This site on CutA, the divalent-cation tolerance protein from Tsuneonella, poses a mixed chemical problem: nonpolar helix faces lie beside acidic side chains and exposed backbone. A binder has to cover the greasy surface without leaving polar groups unpaired. The binder here is a 121-residue nanobody, numbered sequentially rather than by an antibody scheme. All structures and binding effects below are computed, not measured.

Target: MSLGAPALIWTPVDTAENARNLAISIVGSGLAACANVIGPIESHFVWKGAMQRSEEYGVLIKLDARTLDAAVAMVEELHVYDVPVVIGWRADSAPPATLAFLAYGLD

Starting nanobody: QVQLVESGGGLVQAGGSLRLSCAASGYTSSIMLVGWFRQAPGKEREGVAAMFSRRGTTLYADSVKGRFTISRDKGKNTVYLQMDSLKPEDTATYYCAAQPYNNIGGDFEHWGQGTQVTVSS

A model of the two together, with the target as the first chain:
């Protein structure tokens, strides 16, 4: 039948408050079923040739794959960074109850 | 507060091209997303393409990918839908619509009047 496939989006952001606001917005949009705020996290990256270290907060978004591209675009649009990292992917497996939860409201 | 006006519809033979325009006026800074929708007689309205305001990120329905391109002018107050390789099944009234930042998850709040596209075989 019509159960979708599971998908995820990961994006870090600078503060817990901004992470919470992003999570609220993407779930409120109807494009995602839920989102977790994870943090603080320690981020390591190269910027303008130099190694950087910062404290960030991750947003892990769980959704039906049918809305994945739209959700990634909306997360990027709403993100506070000028150049955010927003990565989405389809998951390979989830139990039926999880699939039903992720697909809720998507007829 | 926000007004949208479509133009550019017409009659074209299969395989041809048309370019639709959506001119926005009023409180355009409130617009998060501009979308193109279409509705054929007896069918439900369906989304065709959309563009996010801040970064210009685009989304397309599977049925039009590779054939339709959404774009905008430098002023960002006019959004275009370039329609190439048109098919008879693309025949519909085309509408532009806008969704504001303050209504994420709601219906598209602002709609144009529509412009007819007819593709003859």
């Amino acid at each position: 039948m019509s159960l979708g496939a599971p998908a995820l989006i990961w994006t870090p952001v600078d503060t817990a408050e901004n992470a919470r606001n992003l999570a609220i917005s993407i779930v409120g949009s109807g494009l995602a079923a839920c989102a977790n705020v994870i943090g603080p996290i320690e981020s390591h990256f190269v910027w303008k040739g130099a190694m950087q270290r910062s404290e960030e907060y991750g947003v892990l978004i769980k959704l039906d794959a049918r809305t994945l591209d739209a959700a990634v675009a909306m997360v990027e649009e709403l993100h506070v960074y000028d150049v955010p990292v927003v990565i989405g992917w389809r998951a390979d497996s989830a139990p039926p109850a999880t699939l039903a939860f992720l697909a809720y409201g998507l007829d | 507060q926000v007004q949208l006006v479509e133009s550019g519809g017409g009659l074209v033979q299969a395989g041809g091209s048309l370019r639709l325009s959506c001119a926005a006026s009023g409180y355009t800074s409130s617009i998060m997303l501009v979308g193109w929708f279409r509705q054929a007689p007896g069918k439900e309205r369906e989304g065709v393409a959309a563009m996010f305001s801040r970064r210009g990120t685009t989304l397309y329905a599977d049925s039009v990918k590779g054939r339709f391109t959404i774009s905008r002018d430098k002023g960002k107050n006019t959004v275009y839908l370039q329609m190439d390789s048109l098919k008879p099944e693309d025949t519909a009234t085309y509408y532009c619509a806008a969704q504001p930042y303050n209504n994420i998850g709601g219906d598209f709040e602002h709609w144009g009047q529509g412009t007819q596209v007819t593709v003859s075989s």

## Trial 1: F52K+R54N

In the binder's CDR2, Phe52 rests on target Ala73, Met74 and Glu77, while Arg54 hydrogen-bonds to target backbone and pairs with Asp82. Incorporating F52K+R54N is predicted to reduce affinity sharply. No reliable pose emerges, and the two mutations cannot be judged separately.

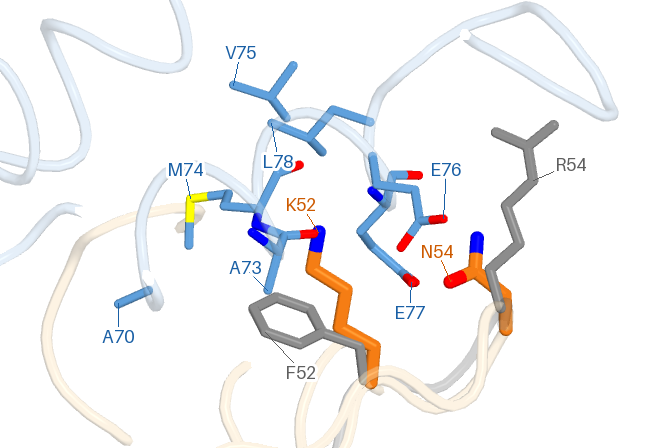
F52K+R54N laid onto the earlier pose near target Ala73, Met74 and Glu77, with old side chains gray, new ones orange and target residues blue. Dashes in these pictures mark polar contacts in a single prediction; a bond that most other predictions lack is treated as absent in the text.

## Trial 2: R55L

Binder Arg55 hydrogen-bonds to the backbone of target Glu76, Tyr81 and Asp82. The predicted consequence of R55L is weakened binding. Leucine still lies against Glu76, but its side chain cannot donate hydrogen bonds, which probably explains the loss.

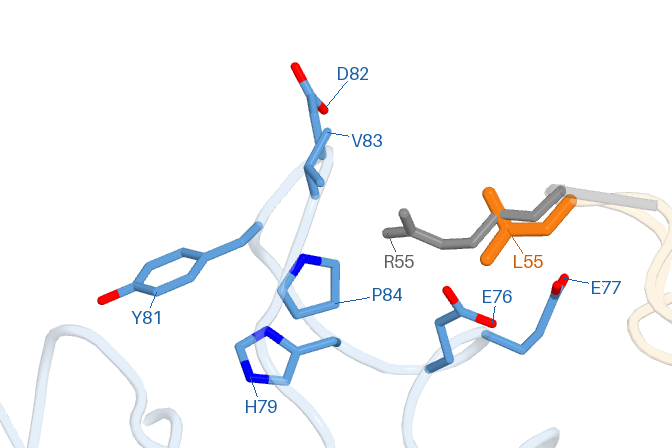
R55L with target Glu76, Tyr81 and Asp82.

## Trial 3: I104H

Ile104, in the binder's CDR3, contacts target Ser29 and Leu78. With I104H, the modelled hold on the target tightens, and this variant becomes the current lead. Histidine only grazes target Gly28, while binder Arg55 gains hydrogen bonds to target Glu77 and His79. The benefit may therefore be indirect.

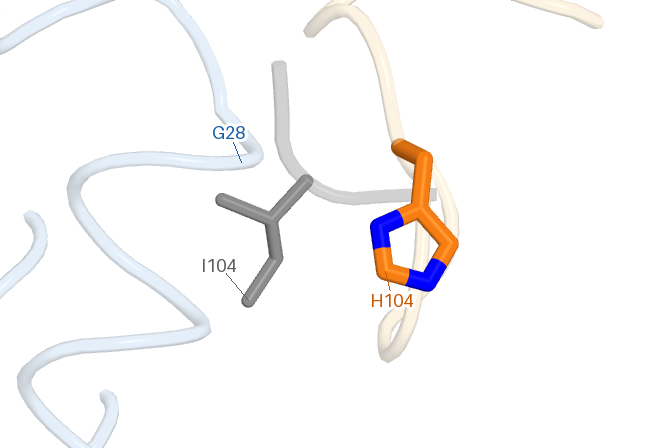
I104H near target Gly28, with the old binder laid onto the new pose.

## Trial 4: T57N

Binder Thr57 touches target Ala73 and hydrogen-bonds to Glu76. The T57N variant has far lower predicted affinity than the current lead. Asparagine keeps the hydrogen bond but loses Ala73, and binder Leu59 leaves target Asp69. Threonine's compact, partly nonpolar shape may fit this helix better.

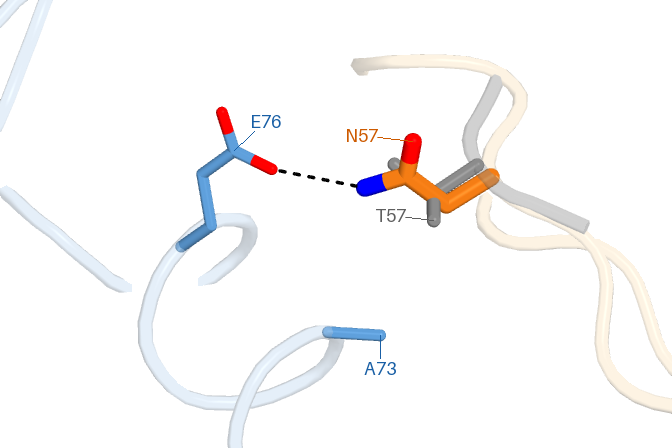
T57N with target Ala73 and Glu76.

## Trial 5: Q99Y

Gln99, in the binder's CDR3, just brushes target Met74. Our model suggests that Q99Y enhances recognition of the target, so it joins I104H in the current lead. Tyrosine lies against target Ser29 and Met74. The added packing apparently outweighs a lost hydrogen bond between binder Thr57 and target Glu76.

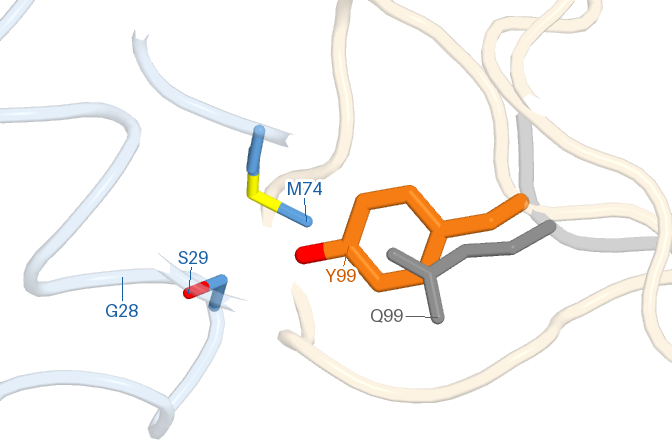
Q99Y with target Gly28, Ser29 and Met74.

## Trial 6: Y99R+G105S

Binder Tyr99 spans target Ser29 and Met74, and binder Gly105 skims target Gly28. Predicted affinity for Y99R+G105S declines steeply from the current lead. Arginine keeps only Ser29, and serine adds no contact. Losing the ring is a plausible cause, though neither mutation is isolated.

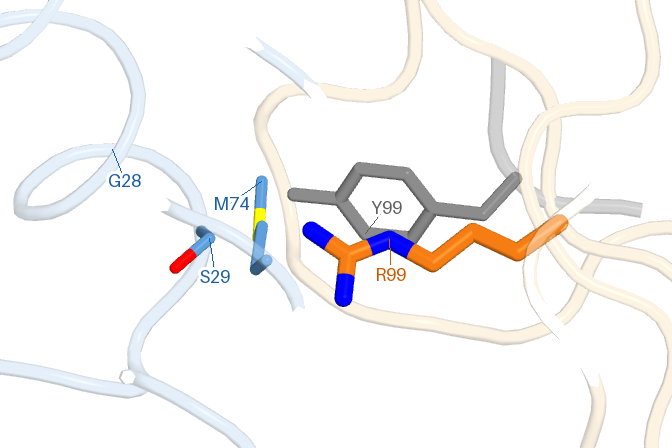
Y99R beside target Gly28, Ser29 and Met74.

## Trial 7: F52N+Y99L

Binder Phe52 and Tyr99 both contact target Met74. Incorporating F52N+Y99L is expected to reduce affinity greatly. The model cannot place this variant with confidence, perhaps because two rings are removed from the same nonpolar patch.

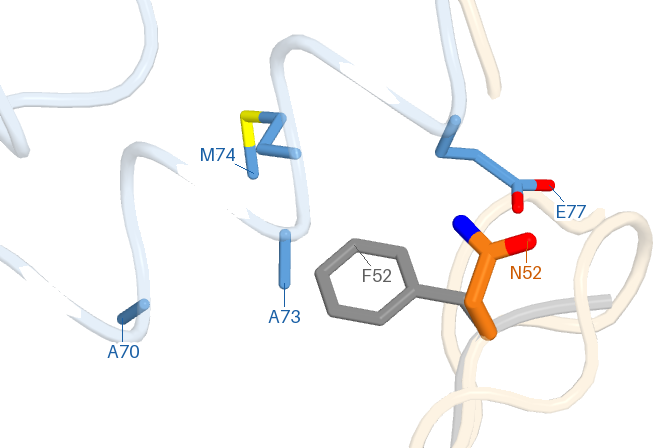
F52N laid onto the earlier pose near target Ala73, Met74 and Glu77.

## Trial 8: L59Y+Y99V

Binder Leu59, in CDR2, sits on target Ala70, and binder Tyr99 on target Ser29 and Met74. The computed consequence of L59Y+Y99V is much weaker binding. No dependable pose results. Crowding at 59 or lost packing at 99 could each be responsible.

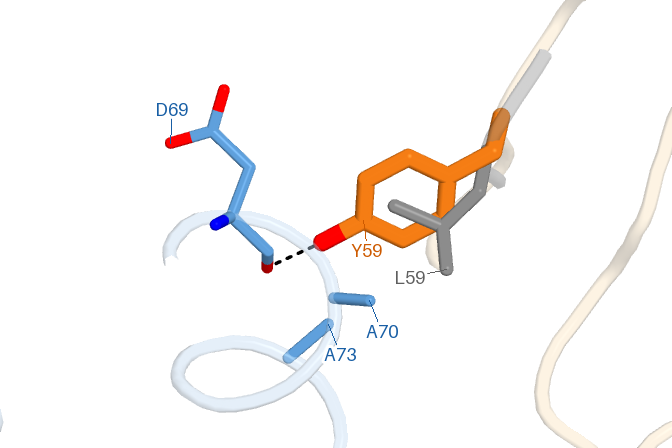
L59Y with target Asp69, Ala70 and Ala73.

## Trial 9: M32E+R55Q

Met32, in the binder's CDR1, covers target Met74 and Leu78, while binder Arg55 bonds to target backbone between Glu76 and Asp82. With M32E+R55Q, the predicted hold loosens drastically. The pose is uncertain, but adding an acid and removing a positive charge both seem ill suited to an acidic site.

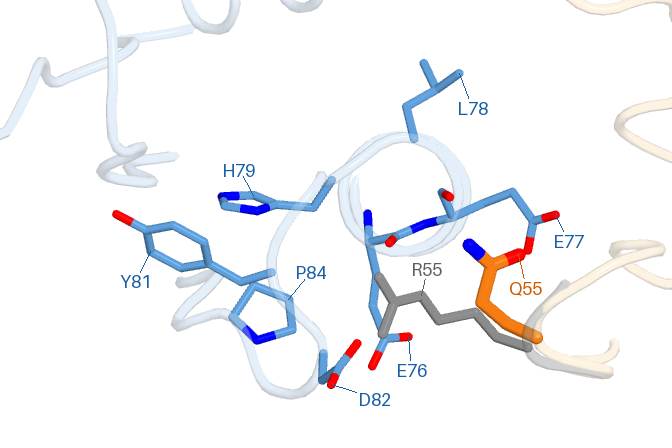
R55Q laid onto the earlier pose near target Glu76, His79, Tyr81 and Asp82.

## Trial 10: S53T

The backbone of binder Ser53 hydrogen-bonds to target Glu77. Computed affinity for S53T is lower than for the current lead. The bond disappears, as does the packing of binder Tyr101 on that glutamate. Threonine's branch next to the backbone may shift the loop.

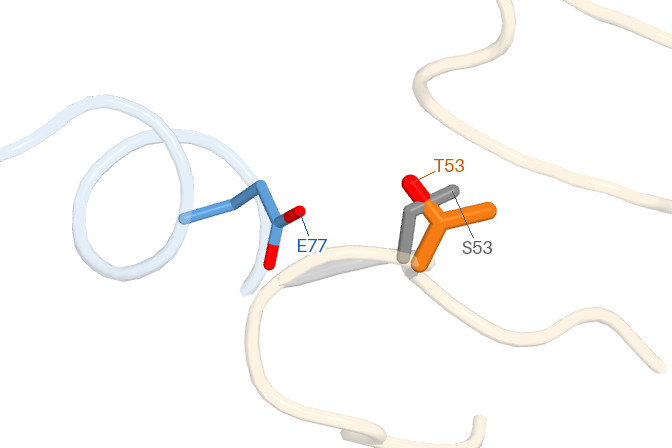
S53T with target Glu77.

## Trial 11: F52V+L59F

Binder Phe52 covers target Ala73, Met74 and Glu77, and binder Leu59 meets target Ala70. Our model suggests that F52V+L59F severely hinders recognition. It finds no convincing pose. Both replacements are nonpolar, so size and shape probably matter in at least one position.

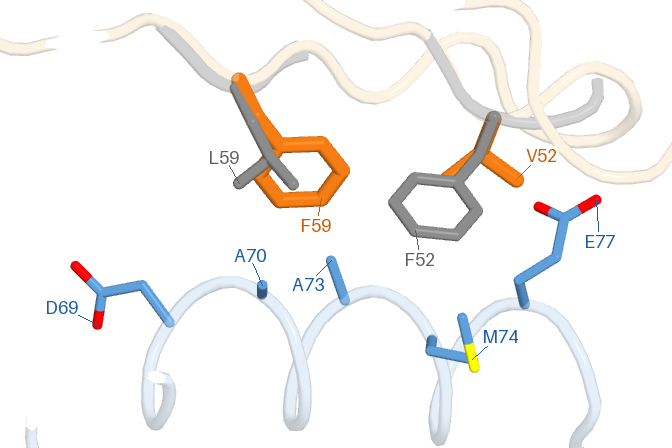
F52V+L59F laid onto the earlier pose near target Ala70, Ala73 and Met74.

## Trial 12: L59V

Here the binder's Leu59, resting on target Ala70, changes alone. Predicted affinity for L59V falls below the current lead. Valine only skims target Asp69, Ala70 and Ala73, and is likely too short. Binder Arg54 and Arg55 gain salt bridges, but Arg55 loses its bonds to target Glu77 and His79.

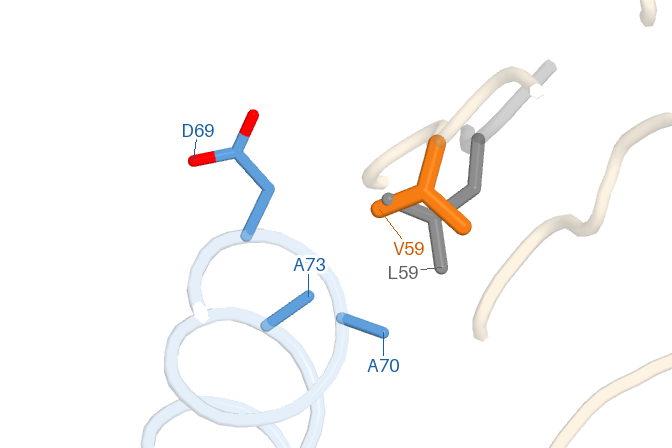
L59V with target Asp69, Ala70 and Ala73.

## Trial 13: F52Y

F52Y adds a hydroxyl to the binder ring that lies on target Ala73, Met74 and Glu77. Incorporating it is predicted to reduce affinity sharply. Tyrosine keeps all three contacts and even hydrogen-bonds to the Met74 backbone, so the contacts do not explain the drop. Burying the hydroxyl may be costly.

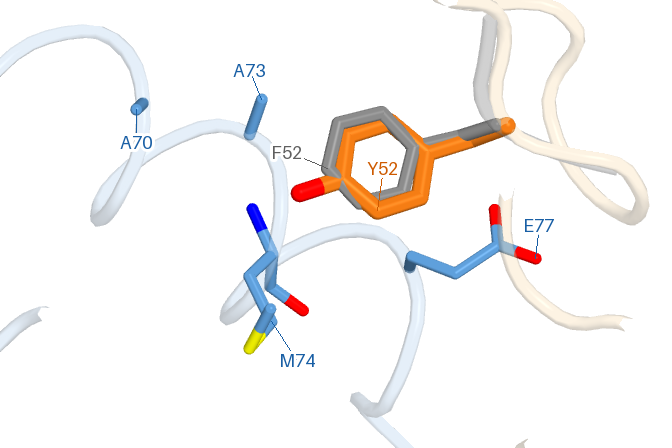
F52Y with target Ala73, Met74 and Glu77.

## Trial 14: G105S+G106S

Binder Gly105 and Gly106 hover at target Gly28, with Gly106 also brushing Ser29. The predicted consequence of G105S+G106S is strengthened binding, and both mutations enter the current lead. Each serine makes a backbone-to-backbone hydrogen bond with Gly28, and binder His104 now meets target Ile24. Binder Tyr99 and Tyr101 give up packing on target Met74 and Glu77, respectively. Being less flexible than glycine, the serines may steady CDR3, though their separate contributions are unknown.

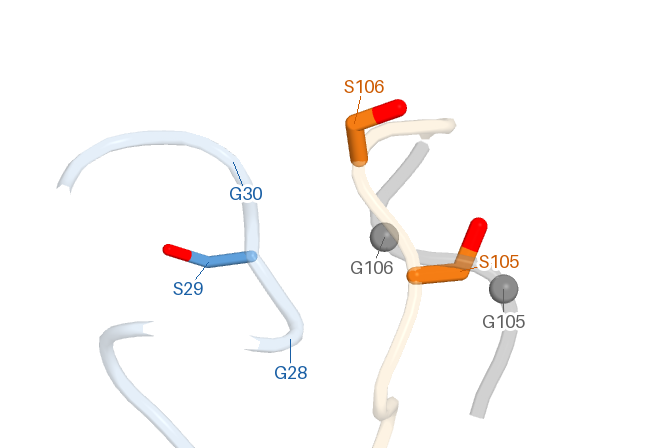
G105S+G106S with target Gly28, Ser29 and Gly30.

## Trial 15: R54E

Binder Arg54 lies against target Glu77 and hydrogen-bonds to the backbone there and at His79. With R54E, the modelled hold loosens dramatically. No trustworthy pose remains. Glutamate cannot replace arginine's hydrogen-bond donors and is probably repelled by the nearby acids.

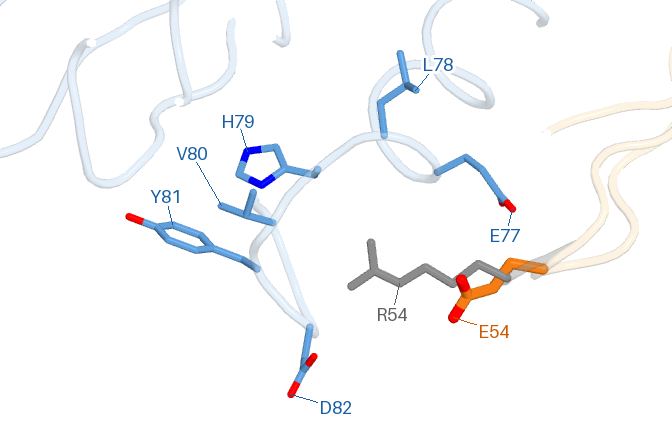
R54E with target Glu77, His79 and Asp82.

## Trial 16: S53N

Binder Ser53 reaches target Glu77 through its backbone. S53N has a predicted affinity similar to the current lead, which stays as it is. The hydrogen bond survives, perhaps because asparagine, unlike threonine, does not branch right beside the backbone.

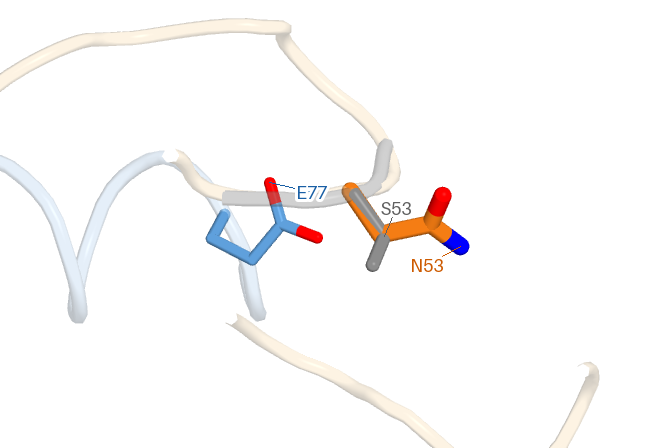
S53N with target Glu77.

## Trial 17: M32L+Y99Q

Binder Met32 touches target Met74, Glu77 and Leu78, and binder Tyr99 rests on target Ser29. Our model suggests that M32L+Y99Q strongly hinders recognition. Leucine misses Leu78, glutamine only grazes Met74, and binder His104 leaves target Ile24. The reversion at 99 probably contributes, given trial 5, but M32L may too.

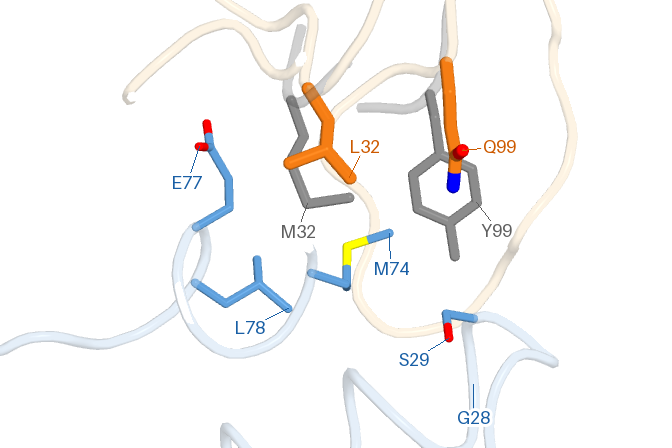
M32L+Y99Q with target Ser29, Met74, Glu77 and Leu78.

## What this target wants

The best design carries Q99Y+I104H+G105S+G106S. It has a confidently modelled interface and is predicted to bind far better than the starting nanobody.

Final nanobody: QVQLVESGGGLVQAGGSLRLSCAASGYTSSIMLVGWFRQAPGKEREGVAAMFSRRGTTLYADSVKGRFTISRDKGKNTVYLQMDSLKPEDTATYYCAAYPYNNHSSDFEHWGQGTQVTVSS

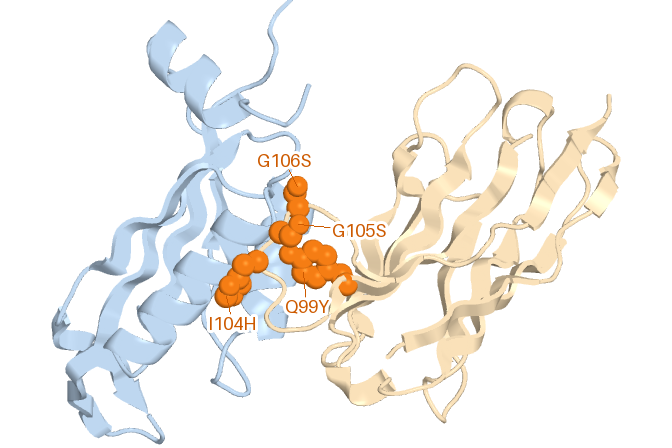
The final complex, with the target pale blue, the binder pale orange and side chains that differ from the start as orange spheres.

The predictions favor keeping the binder's CDR2 intact. Phe52 covers target Ala73 and Met74, and even tyrosine is a poor substitute. Arg54 and Arg55 supply positive charge and hydrogen-bond donors to the target backbone between Glu76 and Asp82. Position 53 accepts serine or asparagine, 57 prefers threonine to asparagine, and 59 prefers leucine's reach to valine's. Met32, in CDR1, covers target Met74 and Leu78, though it is never changed alone.

In the binder's CDR3, the predictions favor tyrosine at 99 against target Ser29, histidine at 104 beside target Ile24, and serines at 105 and 106 bonding to target Gly28 through their backbones. The untested Tyr101 hydrogen-bonds to target Glu77. The changes to avoid are an acid at 54, loss of either arginine, a polar group at 52, a branch beside the backbone at 53, and probably loss of the ring at 99.